# A Minibinder against a Bacterial Transferase Hexapeptide Repeat Protein

The target is a bacterial transferase hexapeptide repeat protein from Bacteroidota.

Target sequence: MKHKLLLLYSWFVRTLLIWLPDVPFIMRFRGWLYGLGMKSCGKNFQVAHSASLQGVENFIVGRNAYLANQVIVLASTIVHIEDEVMIAPNSVLVTGNHTLHNGTFRYASAPASSICLRKGAWVAANCTVLAGAILPEGSVLSANSCLHSMKDEMKMQKYSVYGGNPARFIKSIL

Starting binder, the first parent: DDDDDDDDDALRRFIYPIAILAAKIYKANGLMSESMKQYFMDGAETFNFPPDEKAELRRVMNS

Every structure and every binding outcome here comes from a computer model's prediction; no assay has tested any of them.

## Tyr26Glu/Asp42Glu/Phe47Ile

Problem: In the parent, Tyr26 on the binder's first helix packs against the target's Leu36 and hydrogen-bonds to its backbone. On the second helix, Asp42 forms a salt bridge with the target's Lys43, and Phe47 packs among Phe25, Arg28, Phe29 and Trp32. What happens when all three change?

Solution: The mutant is predicted to bind far worse, so the parent stays. The model finds no placement reliable enough to read new contacts from. A charged Glu26 facing a leucine may be part of the trouble, but the three mutations cannot be separated.

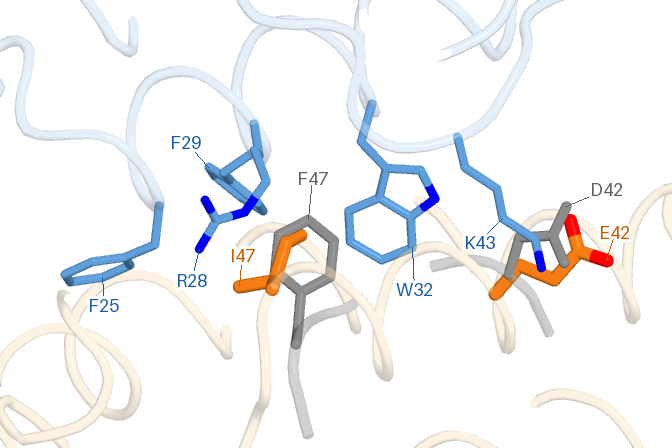
Phe47Ile and Asp42Glu near target residues Phe25, Arg28, Phe29, Trp32 and Lys43, with the old side chains gray, the new ones orange and the target blue. These views use one predicted model apiece and draw its polar contacts as dashes; only those that persist from model to model count as bonds in the text.

## Asp2Trp/Ala22Gln

Problem: Asp2 lies in the loose N-terminal stretch and has no lasting contact with the target. Ala22, on the first helix, only grazes the target's Leu36. What do larger side chains do at these positions?

Solution: Binding is predicted to be worse, and the parent is kept. Trp2 still finds no steady partner, while Gln22 now packs on Leu36 and the binder's Ala19 on Trp32. The contacts grow, so they do not explain the result.

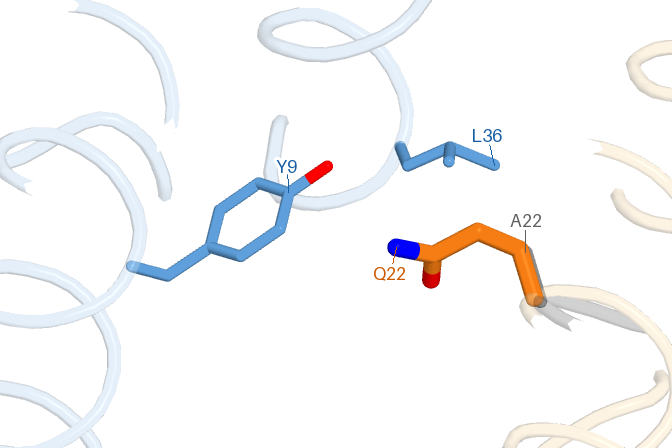
Ala22Gln beside target residues Tyr9 and Leu36.

## Tyr39His

Problem: Tyr39, on the second helix, packs on the target's Trp32, Gly35, Leu36 and Cys41. Its backbone and its side chain each hydrogen-bond to Trp32. Can histidine take its place?

Solution: This mutant is predicted to bind better and becomes the new parent. His39 keeps the packing and the backbone bond, and its side chain now hydrogen-bonds to the backbones of Trp32 and Cys41 and makes a further bond with Trp32. Nearby, Thr46 gains a hydrogen bond to the target's Asn44 and Met36 packs on Leu36, though Asp42 loses its salt bridge. A smaller, polar ring probably suits this mixed surface.

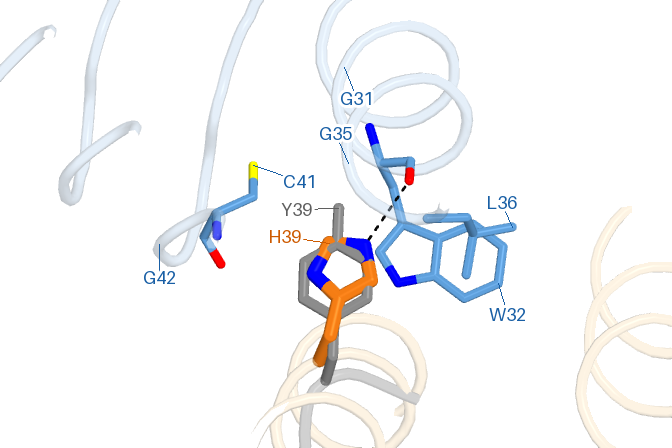
Tyr39His among target residues Gly31, Trp32, Gly35, Leu36, Cys41 and Gly42.

## Arg12Tyr/Ala19Met

Problem: Two first-helix residues sit at the edge of contact: Arg12 just reaches the target's Phe25, and Ala19 just reaches Trp32. How do bulkier, less polar side chains fare?

Solution: Predicted binding improves, and both mutations are carried forward. Tyr12 now packs on Phe25 and Met19 on Trp32. Greater hydrophobic cover over two aromatic residues is a likely reason, though the share of each mutation is unknown.

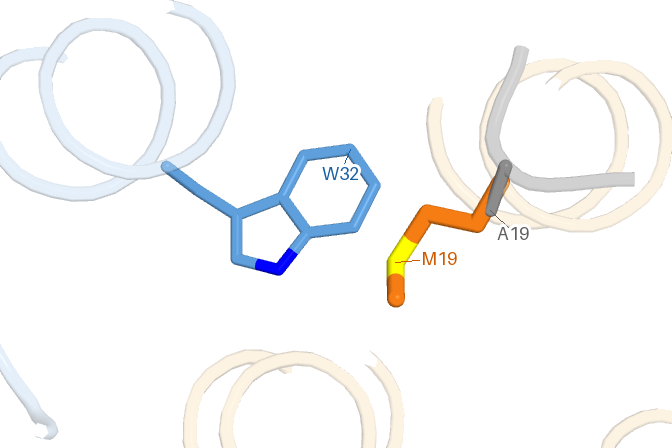
Ala19Met facing target residue Trp32.

## His39Phe

Problem: His39 now combines packing on Trp32, Gly35, Leu36 and Cys41 with several hydrogen bonds. What remains if the ring stays but its polar atoms go?

Solution: The mutant is predicted to bind worse than the parent, which stands. Phe39 packs on the same four target residues, yet every hydrogen bond at this position disappears, including the one from the binder's backbone. With this single mutation, the lost polar contacts are the likely cause.

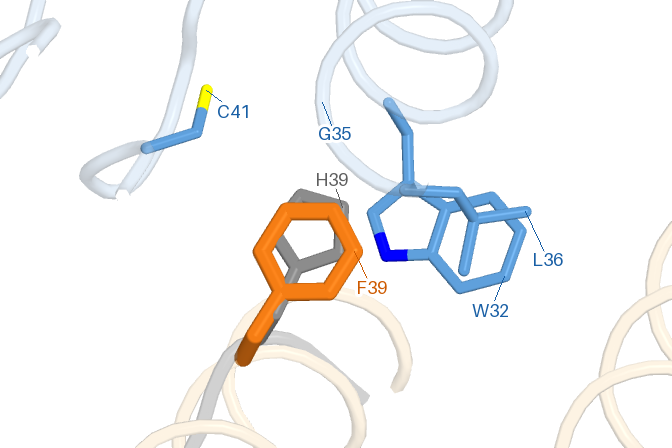
His39Phe with target residues Trp32, Gly35, Leu36 and Cys41.

## Tyr12Trp/Met19Phe

Problem: Tyr12 packs on the target's Phe25 and Met19 on Trp32. Both now become different aromatic residues. Does the helix still meet the target well?

Solution: The model expects better binding, and the pair enters the parent. Phe19 packs on Trp32, but Trp12 has no steady contact and the binder's Phe47 lets go of Trp32. An aromatic pairing between Phe19 and Trp32 may help; otherwise the contacts give little explanation.

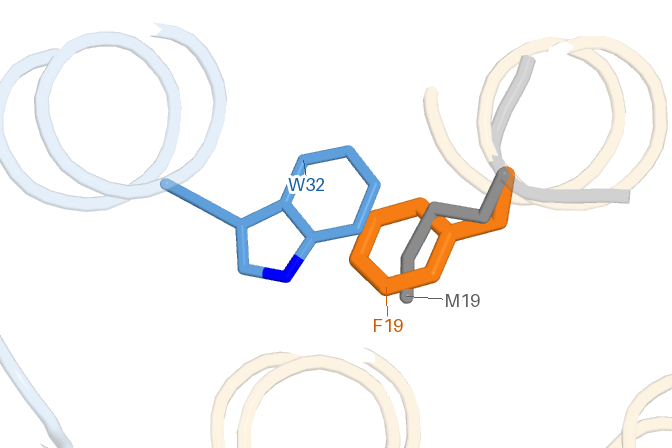
Met19Phe against target residue Trp32.

## Phe19Met/Tyr26Phe

Problem: Phe19 packs on the target's Trp32. Tyr26 packs on Leu36 and hydrogen-bonds to its backbone, a bond phenylalanine's side chain cannot make. What does this pair of mutations do?

Solution: Binding is predicted to be about the same, and the parent does not change. Met19 still packs on Trp32, Phe26 still packs on Leu36, and Phe47 regains Trp32. The lost hydrogen bond may matter little, or the two mutations may offset each other.

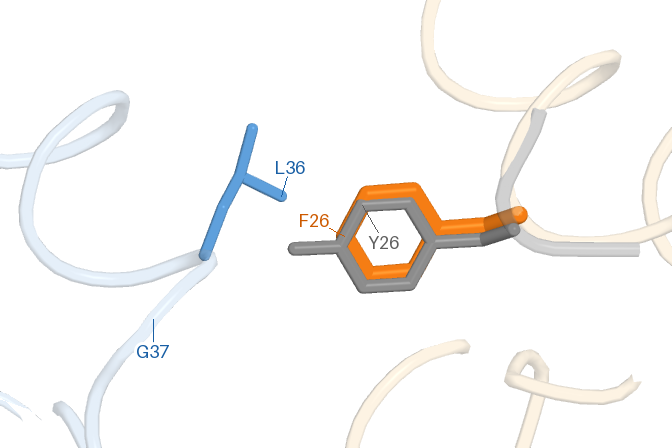
Tyr26Phe near target residues Leu36 and Gly37.

## Leu11Phe/Asp42Gly/Phe47Tyr

Problem: Leu11 packs on the target's Phe25, Asp42 on Lys43, and Phe47 on Phe25, Arg28 and Phe29. How does the interface respond to a larger residue, a missing side chain and an added hydroxyl?

Solution: Far worse binding is predicted, and the parent is retained. Phe11 reaches Phe25 and Phe29, and Tyr47 adds hydrogen bonds to the backbones of both. His39 also bonds to the backbone of Cys41. However, Gly42 only brushes Lys43, Ile15 leaves Phe25 and Thr46 leaves Arg28. Losing the acidic group beside Lys43 may contribute, but the mutations are not isolated.

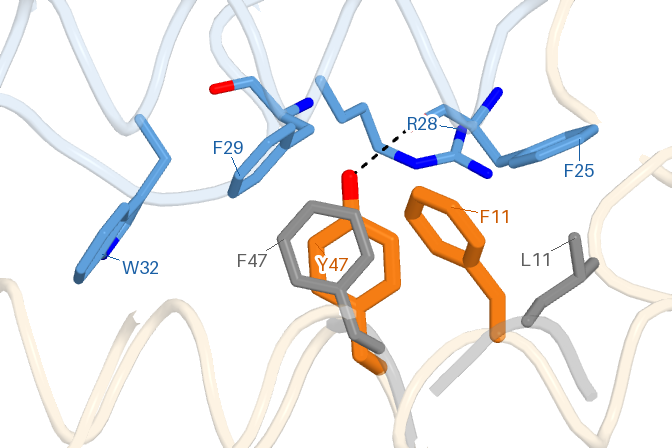
Phe47Tyr and Leu11Phe around target residues Phe25, Arg28, Phe29 and Trp32.

## Lys24Arg/Tyr26Phe/Met36Lys

Problem: Lys24 has no steady target contact. Tyr26 packs on and hydrogen-bonds to the target's Leu36, and Met36, on the second helix, packs on that same leucine. What follows from changing all three?

Solution: The mutant is predicted to bind better and becomes the parent. Arg24 remains without a contact, and Phe26 keeps its packing but not the hydrogen bond. Lys36 now hydrogen-bonds to the backbones of the target's Leu36 and Met38. Those new polar contacts are a plausible source of the gain, although no mutation was tested alone.

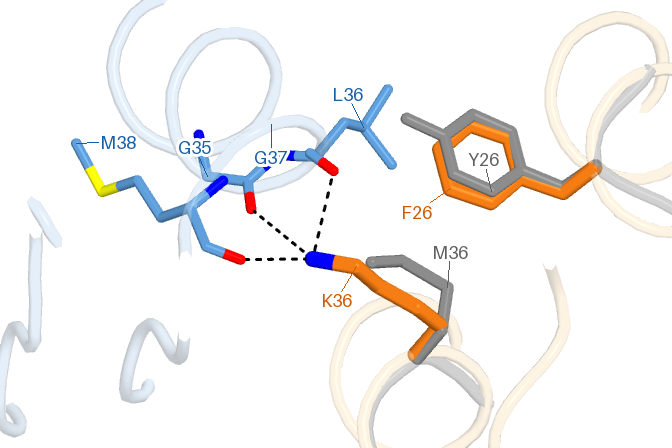
Met36Lys and Tyr26Phe near target residues Gly35, Leu36, Gly37 and Met38.

## Phe19Met/Met41Arg

Problem: Phe19 packs on the target's Trp32, while Met41, on the second helix, has no steady contact. What do a flexible side chain at one and a charge at the other do?

Solution: The prediction is far worse binding, leaving the parent in place. Met19 still packs on Trp32, Arg41 touches nothing steadily, His39 gains a hydrogen bond to the backbone of Leu36, and Phe47 packs on Trp32. These contacts do not account for the drop.

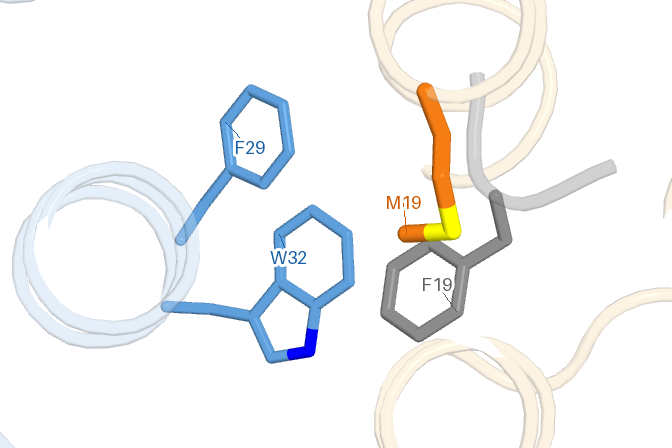
Phe19Met beside target residues Phe29 and Trp32.

## Phe19Met/Ile25Phe

Problem: Phe19 packs on the target's Trp32; Ile25, further along the first helix, has no steady contact. Does the binder hold its position when both change?

Solution: It does not: the pose shifts, and binding is predicted to be far worse. The parent remains. Met19 packs on Phe29 and Trp32, and Phe25 lands on the target's Leu5, Leu8 and Tyr9. Phe26 also meets Tyr9, Asn29 meets Leu5, and Phe47 meets Trp32. In exchange, His39 loses Cys41, Asp42 loses Lys43 and Thr46 loses Arg28. The new hydrophobic contacts probably fail to repay those losses.

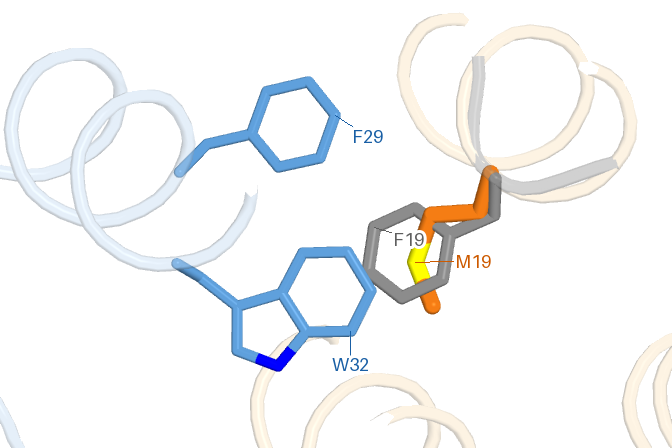
Phe19Met near target residues Phe29 and Trp32, with the old binder laid onto the new pose.

## Tyr16Phe/Phe19Met

Problem: Tyr16, on the first helix, makes no steady target contact, while Phe19 packs on the target's Trp32. What is the effect of removing a hydroxyl at one and the aromatic ring at the other?

Solution: This mutant, too, is predicted to bind far worse than the parent, which is kept. Phe16 is still without a contact, Met19 packs on Trp32, and Phe47 gains Trp32. Nothing in these contacts explains so large a fall.

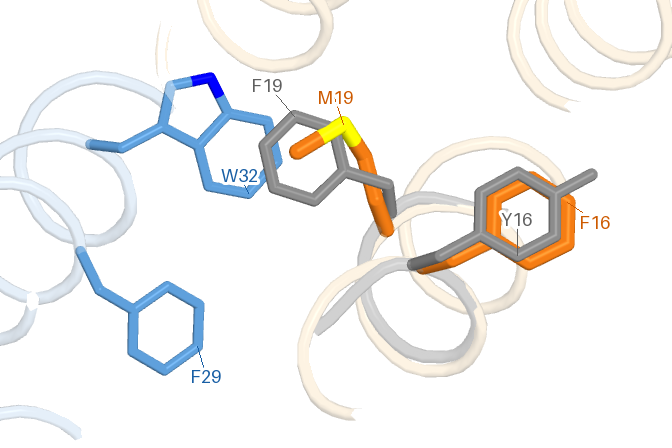
Phe19Met and Tyr16Phe with target residues Phe29 and Trp32.

## Thr46Ala

Problem: Thr46, on the second helix, packs on the target's Arg28 and hydrogen-bonds to Asn44. How much depends on this small side chain?

Solution: Without it, binding is predicted to be worse, and the parent keeps Thr46. Ala46 only skims Arg28 and Asn44. Alanine's side chain cannot hydrogen-bond, which probably explains the loss.

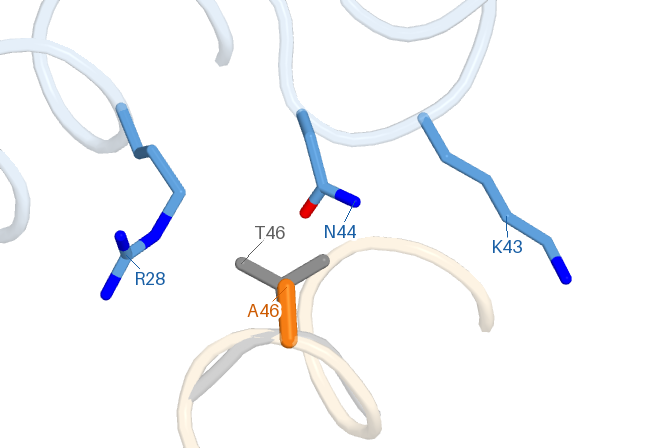
Thr46Ala near target residues Arg28, Lys43 and Asn44.

## Ile25Phe

Problem: Ile25 has no steady target contact in the parent. What does phenylalanine do here on its own?

Solution: Predicted binding is essentially unchanged, and the parent stays. Phe25 also lacks a steady contact, although His39 gains a hydrogen bond to the backbone of Cys41. A residue that does not touch the target likely has little direct influence. The large drop seen with Phe19Met/Ile25Phe therefore does not come from Ile25Phe alone.

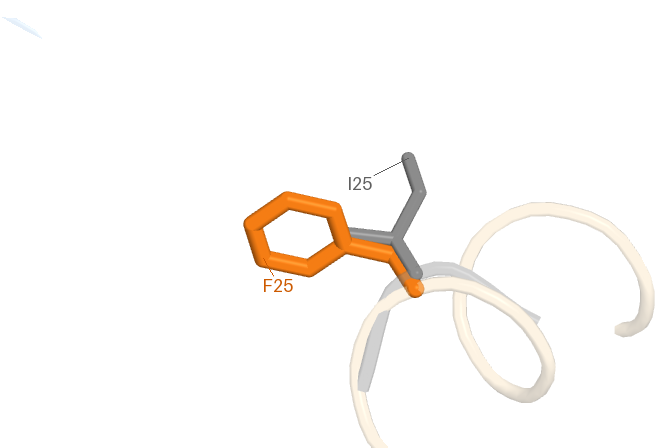
Ile25Phe, with no target residue close enough to be drawn.

## Phe26Thr/Phe47Tyr

Problem: Phe26 packs on the target's Leu36, and Phe47 on Phe25, Arg28 and Phe29. What happens when one becomes small and polar and the other gains a hydroxyl?

Solution: The mutant is predicted to bind far worse, so neither mutation is adopted. Thr26 has no steady contact. Tyr47 hydrogen-bonds to the backbones of Phe25 and Phe29 but no longer packs on Arg28. Lys36 loses its bond to Met38, and Thr46 loses Arg28. Uncovering Leu36 may be costly, though Phe47Tyr could share the blame.

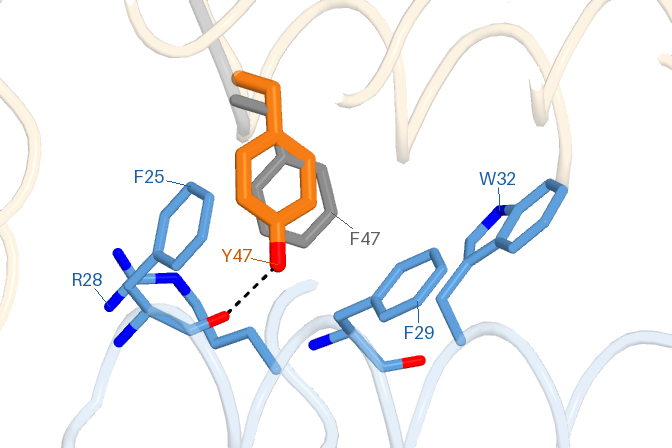
Phe47Tyr around target residues Phe25, Arg28, Phe29 and Trp32.

## His39Arg/Asp42Lys

Problem: His39 packs on the target's Trp32, Gly35, Leu36 and Cys41 and hydrogen-bonds to Trp32, while Asp42 packs on Lys43. What do two basic side chains do instead?

Solution: The pose shifts and binding is predicted to be far worse; the parent stands. Arg39 hydrogen-bonds to the backbones of Gly35 and Met38 but loses His39's other contacts, and Lys42 has no steady partner. Phe26 moves onto Tyr9, Asn29 onto Leu5 and Phe47 onto Trp32, while Lys36 loses Met38 and Thr46 loses Arg28. Repulsion between Lys42 and the target's Lys43 is one likely factor.

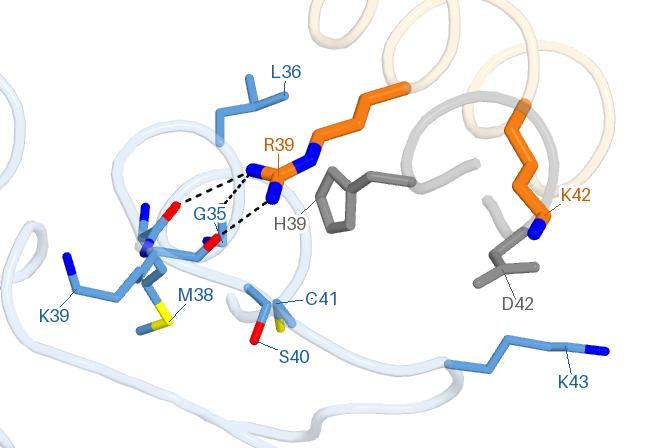
His39Arg and Asp42Lys near target residues Gly35, Leu36, Met38, Lys39, Ser40, Cys41 and Lys43.

## The Best Design

The best design is the parent formed by Lys24Arg/Tyr26Phe/Met36Lys. Relative to the start it carries Arg12Trp, Ala19Phe, Lys24Arg, Tyr26Phe, Met36Lys and Tyr39His, and it is predicted to bind far better.

Final sequence: DDDDDDDDDALWRFIYPIFILAARIFKANGLMSESKKQHFMDGAETFNFPPDEKAELRRVMNS

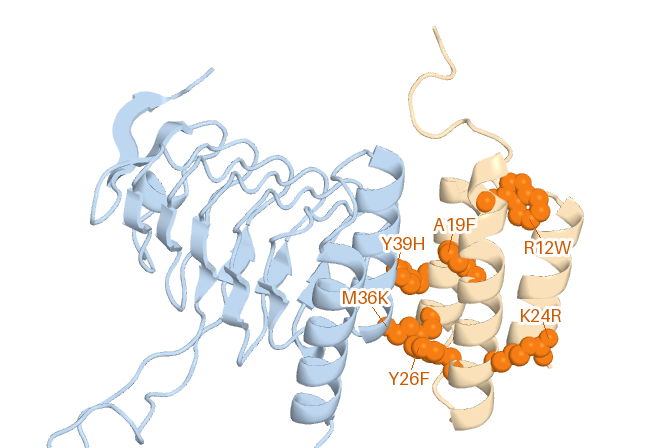
The whole final complex, with the target pale blue, the binder pale orange and the side chains that differ from the start shown as orange spheres.

## What This Target Wants from a Binder

The predictions favor a two-helix binder that covers the target's Phe25, Phe29, Trp32 and Leu36 with hydrophobic side chains while making polar contacts with the neighboring loop.

Position 39 gives the clearest lesson: histidine, which both packs and hydrogen-bonds, is favored over tyrosine and phenylalanine. Arginine fared badly, but only alongside Asp42Lys. Thr46 also appears worth keeping, since alanine alone weakens predicted binding.

On the first helix, a hydrophobic residue at position 19 suits Trp32. Phenylalanine is in the best design, while the case against methionine is uncertain because it was never tried there alone. At position 26, phenylalanine serves well against Leu36; glutamate and threonine appeared only in much weaker combinations. Lys36 offers useful hydrogen bonds to the target's backbone, although its own contribution was not isolated.

Keeping Phe47 and Asp42 is the cautious choice: every mutant that changed either was predicted to bind far worse, always with other mutations present. It also seems wise to avoid a positive charge facing Lys43, and not to count contacts alone, since several mutants gained them and were still predicted to bind worse.